Recognition of a DUF3601 domain-containing protein by an antibody Fv

The target is a DUF3601 domain-containing protein from Bacteroidota, or possibly one domain of it: MVSVETCNGHLSDLRQGDRIKVIRGFKDFDGDEIKPDTVWTFVSYNYFPYDDGYTFTFDEGVIRLAGIDERNVLVLENAPQYFDLLT

The starting binder is an antibody Fv: VH: EVQLQQSGAELVRAGSSVKMSCKASGYTFKSHDINWVKQRPGQGLEWIGYINPNSGFTKYNEKFKGKTTLTVDKSSSTAYMQLRSLTSEDSAVYFCARVVRKGNDVYFDYWGQGTTLTVSS VL: DISMTQGTSSLSARLGDRVTISCRASQDIDNWLNWYQQKPDGTVSLLIYYASNLHSGVPSRFSGSGSGTDYSLTISTLEQEDIATYFCQQMGSQNPTFGGGTKLEIK

A model of the two together, with the target as the first chain:
């Protein structure tokens, strides 16, 4: 049985080794498409005051979400609508 | 090797517009924001803004909103800056620079050679 | 906006001297502070990033130090090629700002 949880609704709460499934697609700050049903394993994140943004690093790739972009803010502030945490 | 090659010096009349270029080579163009910096003669450096070359997202210093438009042509790996309604205050050297985001660091690691703009009355 | 102050706009020193250039931020910038060198021909290059990290290819006589609001660039043994203007830059906000520059001359 796979248990699915989201921590506090923000991706910065993920811990190394957490697995996420994308449940609603979006484009990240760099314009890369993050498709539904993508399953990635979290490694770490970095925050940058420069763009009020995060780089989320996974084993499979990178998602960049910047607080200066309203479309990215939607994803950052509504993470449970975009991601399931798989355990 | 990384290079940012800027267009040549411009002499223009007040009230007109100018568009200058910054051609990138030696790296994956879409992976780094391009920043623009103004330097008036004998003065310091002033940040104008940047463009994300893949998404086209722009951020401007408020002082330059309305004066400046930043664009890119991904097919030629070239960033552009347009300045409009030119005055003598716009006479300066303009630099483009590449941004690196690495770990917790953000810095301008490679700069173009600069484009000198002279605005005549 | 975070203002950056370089207290000395011009500095003269002799070859071989130890030179220190200061930079102060109007608020804590948490080591998001870079140093750039502009040669007399106008060429700009990165020296130091994140307050103290030496950029690849920069001579080891350059070092950066400081924290909070107060930062310094040090040249341990001044050489002729170090004639330049030195700028600090904060990256601790969405509006990067530069210090006014310190022009270094050999006397």
């Amino acid at each position: 049985m796979v248990s699915v949880e989201t921590c506090n609704g923000h991706l910065s709460d993920l811990r190394q080794g957490d697995r996420i499934k994308v449940i609603r697609g979006f484009k990240d700050f760099d314009g890369d498409e993050i498709k539904p049903d993508t399953v990635w394993t979290f490694v770490s994140y970095n925050y940058f005051p420069y763009d009020d943004g995060y780089t989320f690093t996974f084993d499979e790739g990178v998602i960049r979400l910047a607080g200066i972009d309203e479309r990215n803010v939607l994803v950052l502030e509504n993470a449970p609508q975009y991601f399931d945490l798989l355990t | 090797e990384v290079q940012l090659q800027q267009s040549g010096a411009e002499l223009v009349r007040a009230g007109s517009s100018v568009k200058m270029s910054c051609k990138a080579s030696g790296y994956t163009f879409k992976s780094h924001d391009i920043n623009w910096v103004k330097q008036r003669p004998g003065q310091g450096l002033e940040w104008i803004g940047y463009i994300n070359p893949n998404s086209g997202f722009t951020k401007y210093n408020e002082k330059f909103k309305g004066k400046t438009t930043l664009t890119v042509d991904k097919s030629s790996s070239t960033a552009y800056m347009q300045l409009r309604s030119l005055t003598s205050e716009d006479s300066a050297v303009y630099f483009c620079a590449r941004v690196v985001r690495k770990g917790n660091d953000v810095y301008f690691d490679y700069w173009g050679q600069g484009t000198t703009l002279t605005v005549s009355s | 906006d975070i203002s950056m102050t370089q207290g000395t706009s011009s500095l003269s020193a002799r070859l071989g001297d130890r030179v220190t250039i200061s930079c102060r931020a109007s608020q804590d910038i948490d080591n998001w502070l870079n140093w750039y060198q502009q040669k007399p021909d106008g060429t700009v290059s990165l020296l130091i990033y994140y307050a103290s990290n030496l950029h690849s290819g920069v001579p080891s006589r350059f070092s950066g130090s400081g924290s909070g609001t107060d930062y310094s660039l040090t040249i341990s043994t001044l050489e002729q090629e170090d004639i330049a203007t030195y700028f600090c830059q904060q990256m601790g906000s969405q509006n990067p700002t530069f210090g006014g520059g310190t022009k270094l001359e050999i006397k």

Binder residues are marked VH or VL and numbered sequentially along each chain. The site combines the nonpolar surfaces of target F29, F48, P49, Y50 and I68 with charged neighbours, including D30, D51 and R64. At the start, both binder chains surround target Y50, while CDR-H2 lies against target F29 and D30. All structures and binding outcomes described here are computed predictions, and none has been measured in a laboratory.

1. VH N54T in CDR-H2, with VH V99Y and R101Y in CDR-H3, leaves predicted binding about the same. VH T54 keeps the hydrogen bond to the target D30 backbone and reaches G31, while VH Y99 rests on target Y50 as valine did. VH Y101 removes a positive charge beside target R64 and hydrogen-bonds to D30. However, VH V106 and VL P96 lose their packing against target Y50, and VH D33 approaches the like-charged target D30. Gains and losses may cancel. The starting design remains the current lead.

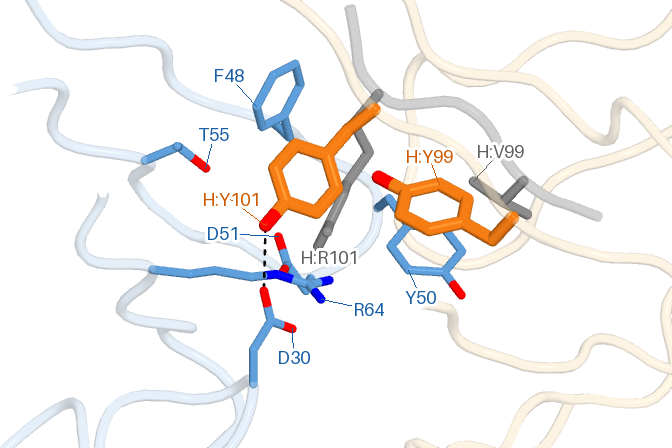
VH R101Y and V99Y near target D30, F48, Y50 and R64, with old side chains gray, new ones orange and target residues blue. Dashes in these pictures mark polar contacts in a single prediction; the discussion ignores those that don't recur across predictions.

2. VH N52K in CDR-H2, VH V99L in CDR-H3 and VL Q94T in CDR-L3 give a better predicted binder. VH K52 replaces a hydrogen bond to target D30 with a salt bridge and lies against F29, a natural arrangement for a charge on a hydrocarbon stem. VH L99 maintains contact with target Y50. VL T94 meets target Y50 and D51 where glutamine met I68, and VL W32 reaches target F48. The individual contributions cannot be separated, and all three substitutions pass into the current lead.

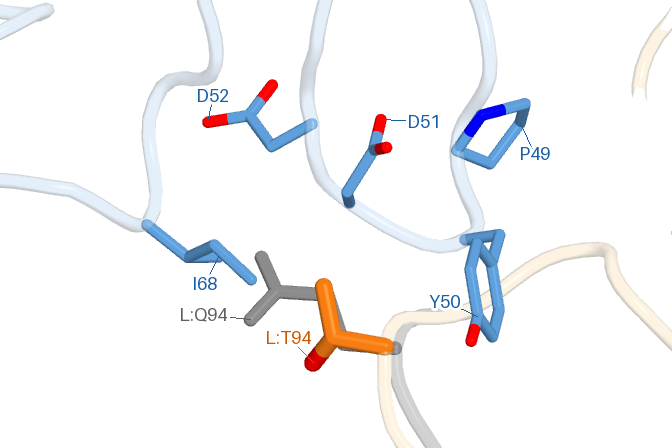
VL Q94T beside target Y50, D51 and I68.

3. With VH K52N and F57Y in CDR-H2 and VH D105A in CDR-H3, the modelled interaction is essentially unchanged. The salt bridge to target D30 reverts to a hydrogen bond, and VH V106 and VL W32 lose target F48. VH Y57 adds a hydrogen bond to the target I68 backbone, VH S55 to the target F29 backbone, and VH D33 to target Y50. VH position 105 only grazes target F48 either way. The added bonds may compensate, or the salt bridge may contribute little. The current lead is retained.

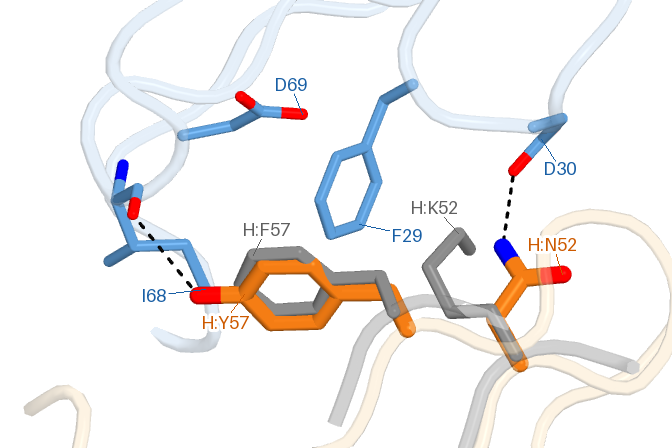
VH F57Y and K52N with target F29, D30, I68 and D69.

4. On making VH R101L in CDR-H3, the modelled interaction gets stronger. The arginine lay against target F48 and formed a salt bridge with D51, but also sat next to the positive R64. Leucine packs against target F48 and Y50, and VH D33 regains its hydrogen bond to target Y50. Relief of charge repulsion and a nonpolar fit against the rings plausibly outweigh the lost salt bridge, along with lost contacts from VH N104 to target N46 and from VL T94 to target Y50. This substitution joins the current lead.

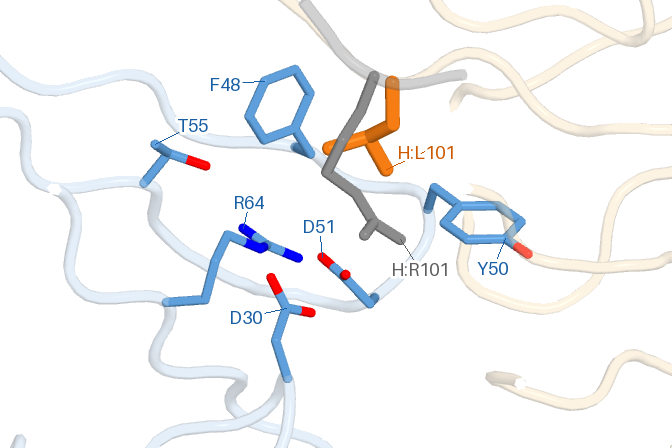
VH R101L among target F48, Y50, D51 and R64.

5. Combining VH S55K in CDR-H2, VL W32Y in CDR-L1 and VL M91W in CDR-L3 yields a far poorer predicted binder. Beforehand, VH S55 skims the target loop around D30, VL W32 covers target P49, and VL M91 supports target Y50. The variant cannot be placed reliably on the target, so its contacts offer no explanation and no single substitution can be blamed. The current lead stands.

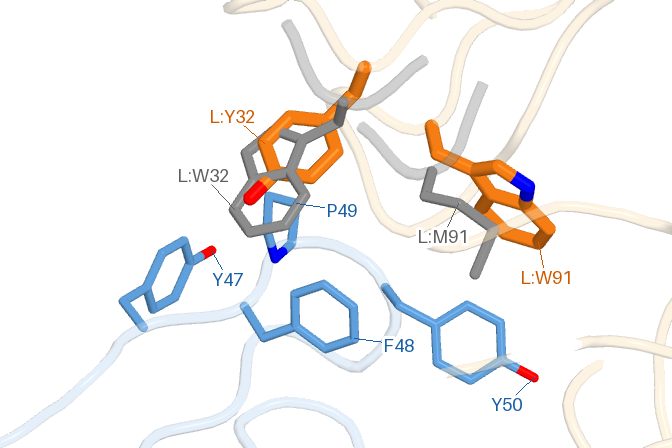
VL W32Y and M91W with target F48, P49 and Y50.

6. VH Y50M in CDR-H2, VH L101Y in CDR-H3 and VL G92L in CDR-L3 make the modelled interaction much weaker. VH Y101 hydrogen-bonds to target D51 and R64, and VL L92 gains packing on target P49. Yet VH M50 scarcely reaches target Y50, against which the original ring rested. VH D33 also loses its bond to that tyrosine and nears target D30. A loosened enclosure around target Y50 is a possible cause, though the substitutions are not separated. None is kept.

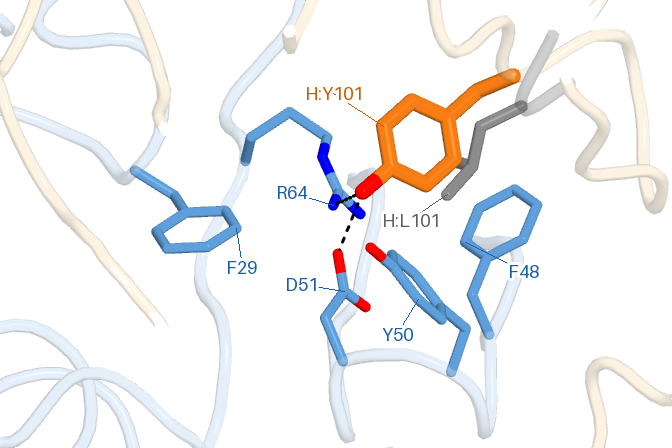
VH L101Y facing target F48, D51 and R64.

7. VH S55R, in CDR-H2, produces a poorer predicted binder. Where serine made only glancing contact, arginine lies along target F29, D30 and G31, hydrogen-bonds to the F29 backbone and forms a salt bridge with D69. These gains do not explain the result. Ordering and desolvating a long, charged side chain may cost more than they return. The current lead keeps serine.

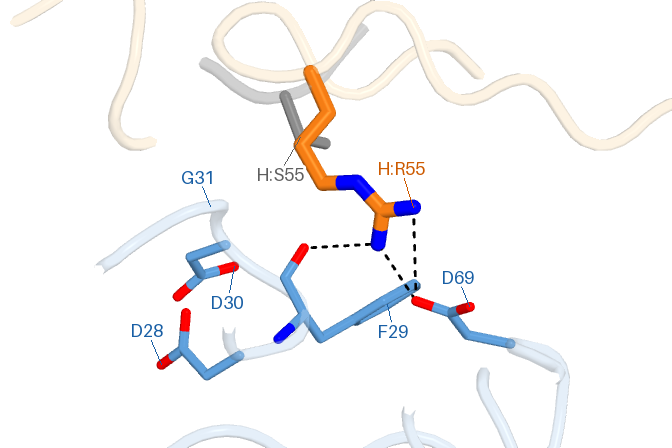
VH S55R alongside target F29, D30, G31 and D69.

8. With VH F57Y and K59V in CDR-H2 and VL S93P in CDR-L3, the modelled interaction gets much weaker. VH Y57 bonds to the target I68 backbone and VL P93 meets target P49, but packing on target I68 fades at VH positions 57 and 59. Target Y50 loses its hydrogen bonds to VH D33 and N35 and its contact with VH L99. Since VH F57Y was tolerated in the combination of step 3, suspicion falls tentatively on its companions here. The current lead is unchanged.

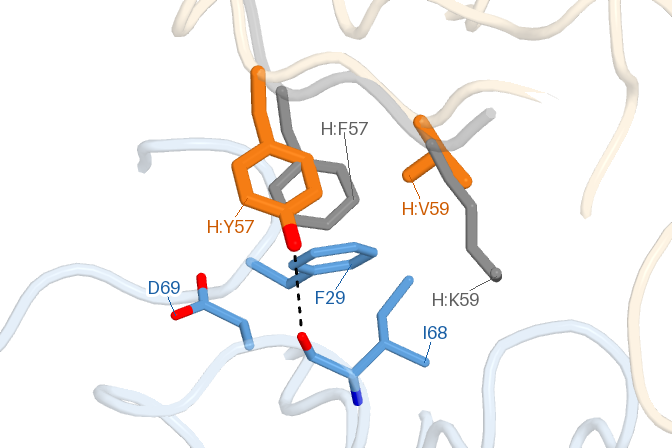
VH F57Y and K59V near target F29, I68 and D69.

9. VL T94V, in CDR-L3, makes no appreciable difference to predicted binding. Valine resembles threonine in shape and touches the same target residues, D51 and I68, which suggests that the hydroxyl is dispensable. The hydrogen bond from VH D33 to target Y50 disappears without evident penalty. Threonine stays in the current lead.

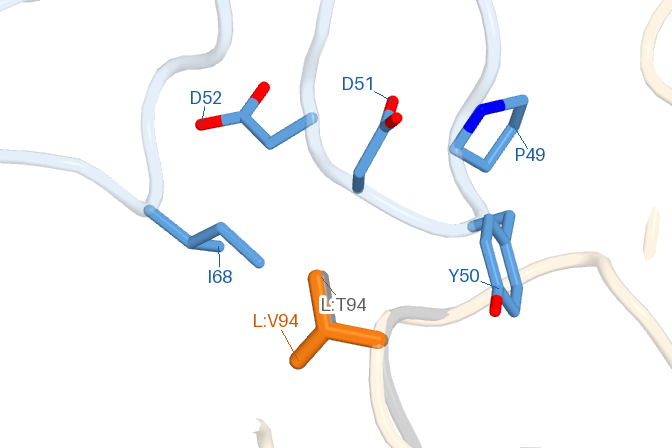
VL T94V next to target Y50, D51 and I68.

10. The variant carrying VH Y50F and F57L in CDR-H2 and VL S93N in CDR-L3 is a much poorer predicted binder. VH F50 still meets target Y50 and adds I68, whereas the smaller VH L57 keeps target F29 but loses I68. VL position 93 remains peripheral, and VH D33 loses its bond to target Y50. That bond was expendable in step 9, so the missing ring at VH 57 or hydroxyl at VH 50 seems a likelier cause. These substitutions are dropped.

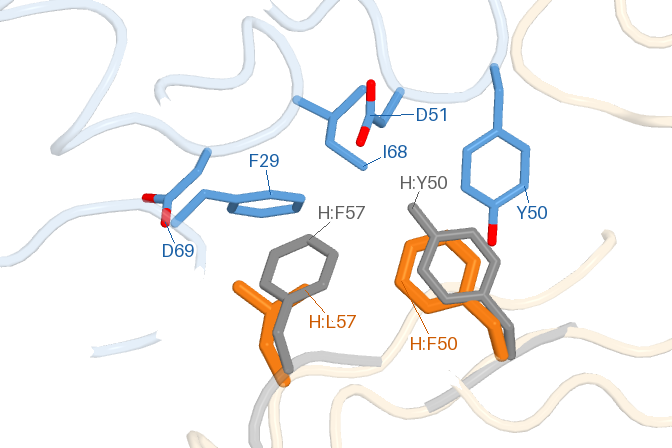
VH Y50F and F57L with target F29, Y50 and I68.

11. After VH N35D in CDR-H1, the modelled interaction holds about level. Aspartate preserves the hydrogen bond to target Y50, although VH D33 loses its own. Either an amide or a carboxylate can accept a bond from a tyrosine hydroxyl, which may account for the tolerance. The current lead retains asparagine.

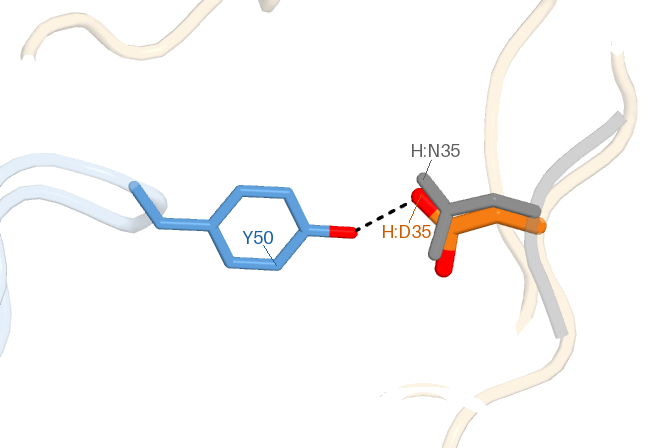
VH N35D beside target Y50.

12. VL W32I, in CDR-L1, makes the modelled interaction far weaker. Isoleucine still touches target P49, but VH L101 loses target Y50, and renewed contacts from VH N104 to target N46 and VL T94 to target Y50 do not compensate. Proline stacks well on a broad aromatic face, which a branched aliphatic group cannot supply, and this may be what tryptophan contributes. It remains in the current lead.

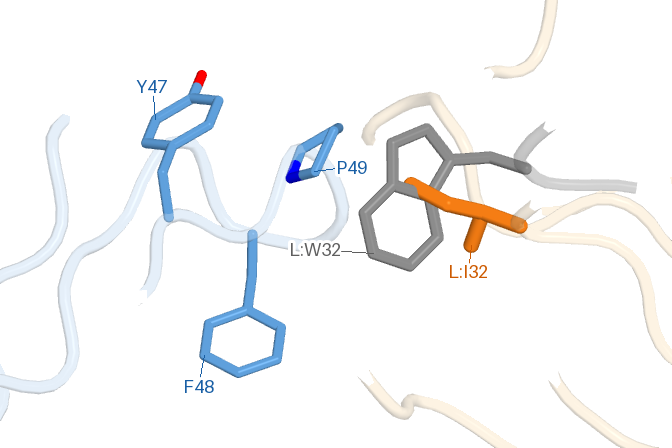
VL W32I with target Y47, F48 and P49.

13. VH G103Q, in CDR-H3, gives a comparable predicted binder. Glycine only brushes target N46 and F48, while glutamine settles against N46. There appears to be room for a side chain at this margin but little to gain from one, and the substitution is not carried forward.

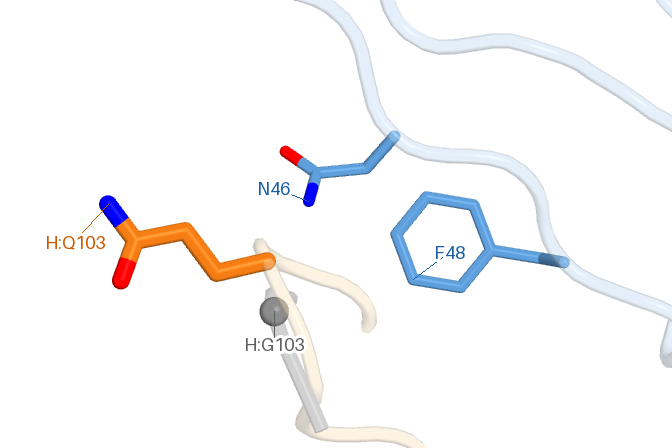
VH G103Q near target N46 and F48.

14. With VH N54Q in CDR-H2, predicted binding hardly moves. The longer amide keeps the hydrogen bond to the target D30 backbone and adds another to D32. Such a bond may merely replace one with water, bringing little net benefit. The current lead stays as it is.

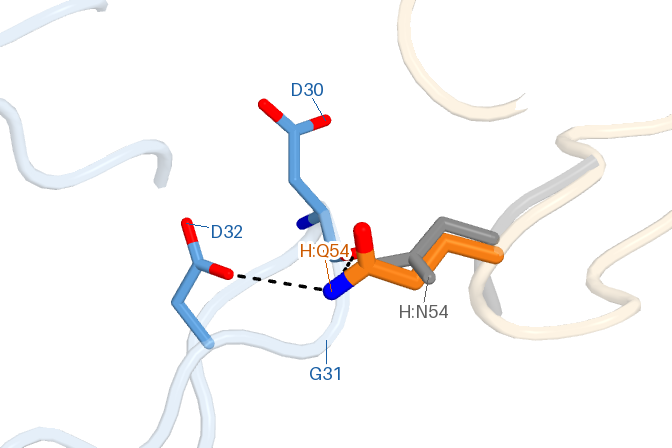
VH N54Q along target D30, G31 and D32.

15. VL G92F, T94R and P96S, all in CDR-L3, result in a far poorer predicted binder. VL F92 gains contact with target P49, and VL R94 keeps target I68 while exchanging contact with D51 for a salt bridge to D52. Target Y50, however, loses both the packing of VL P96 and its bond to VH D33. Removing proline while adding bulky residues may reshape the loop, although no substitution is isolated. All are discarded.

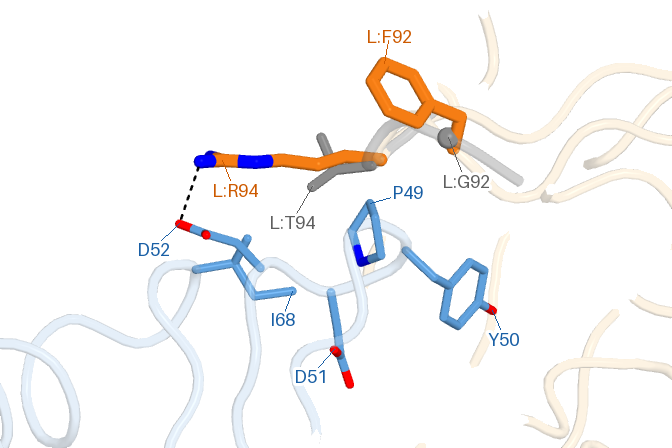
VL T94R and G92F with target P49, D51, D52 and I68.

16. VL S93D, in CDR-L3, leaves the modelled interaction about as strong as before. Both side chains lie at the fringe of target P49 and Y50, and neighbouring VL T94 regains contact with target Y50. The added charge probably sits too far out to matter. Serine is retained.

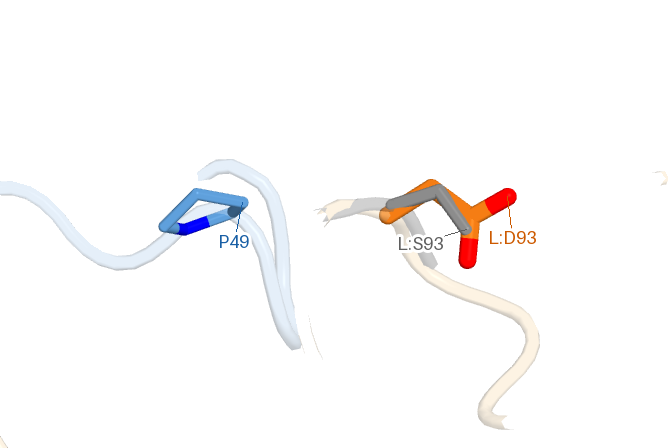
VL S93D near target P49.

17. The VL M91I variant, altered in CDR-L3, is a roughly equivalent predicted binder. Isoleucine lies against target Y50 as methionine does, suggesting that either medium-sized nonpolar side chain can line this side of the pocket. The current lead keeps methionine.

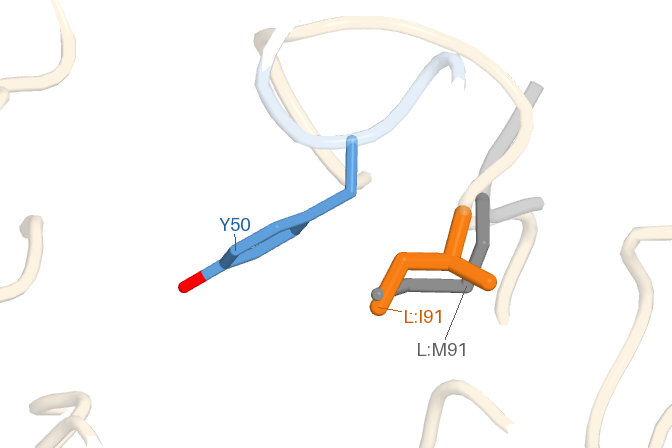
VL M91I beside target Y50.

The best design overall emerges from step 4 and carries VH N52K, V99L and R101L with VL Q94T. It is a far better predicted binder than the start, although confidence in its modelled interface is only moderate.

Its sequence is: VH: EVQLQQSGAELVRAGSSVKMSCKASGYTFKSHDINWVKQRPGQGLEWIGYIKPNSGFTKYNEKFKGKTTLTVDKSSSTAYMQLRSLTSEDSAVYFCARLVLKGNDVYFDYWGQGTTLTVSS VL: DISMTQGTSSLSARLGDRVTISCRASQDIDNWLNWYQQKPDGTVSLLIYYASNLHSGVPSRFSGSGSGTDYSLTISTLEQEDIATYFCQQMGSTNPTFGGGTKLEIK

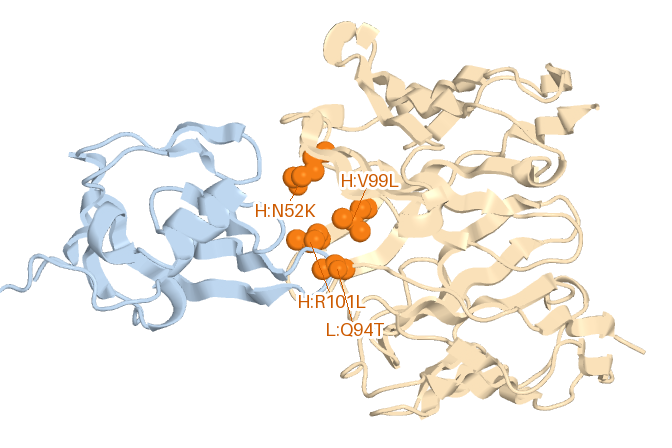
The final complex, with the target pale blue, the binder pale orange and side chains that differ from the start shown as orange spheres.

For this target, the predictions favour a mostly nonpolar pocket around target Y50, lined by VH Y50, L99, L101 and V106 and by VL M91 and P96, with hydrogen-bonding partners at VH 33 and 35. Single substitutions give the clearest guidance: leucine is preferred to arginine at VH 101, near target F48 and R64, and tryptophan to isoleucine at VL 32, over target P49. Less certain, because they rest on combined changes, are the preferences for an aromatic ring at VH 57 against target F29 and I68, a long side chain at VH 59 reaching target I68, and lysine at VH 52 beside target D30. A compact threonine or valine suits VL 94.

The predictions argue against arginine at VH 55 and against combinations that remove VH Y50, VH K59 or VL P96. Extra polar contacts at the rim bring no reliable predicted gain, so the favoured design keeps its close packing around target F48, P49, Y50 and I68.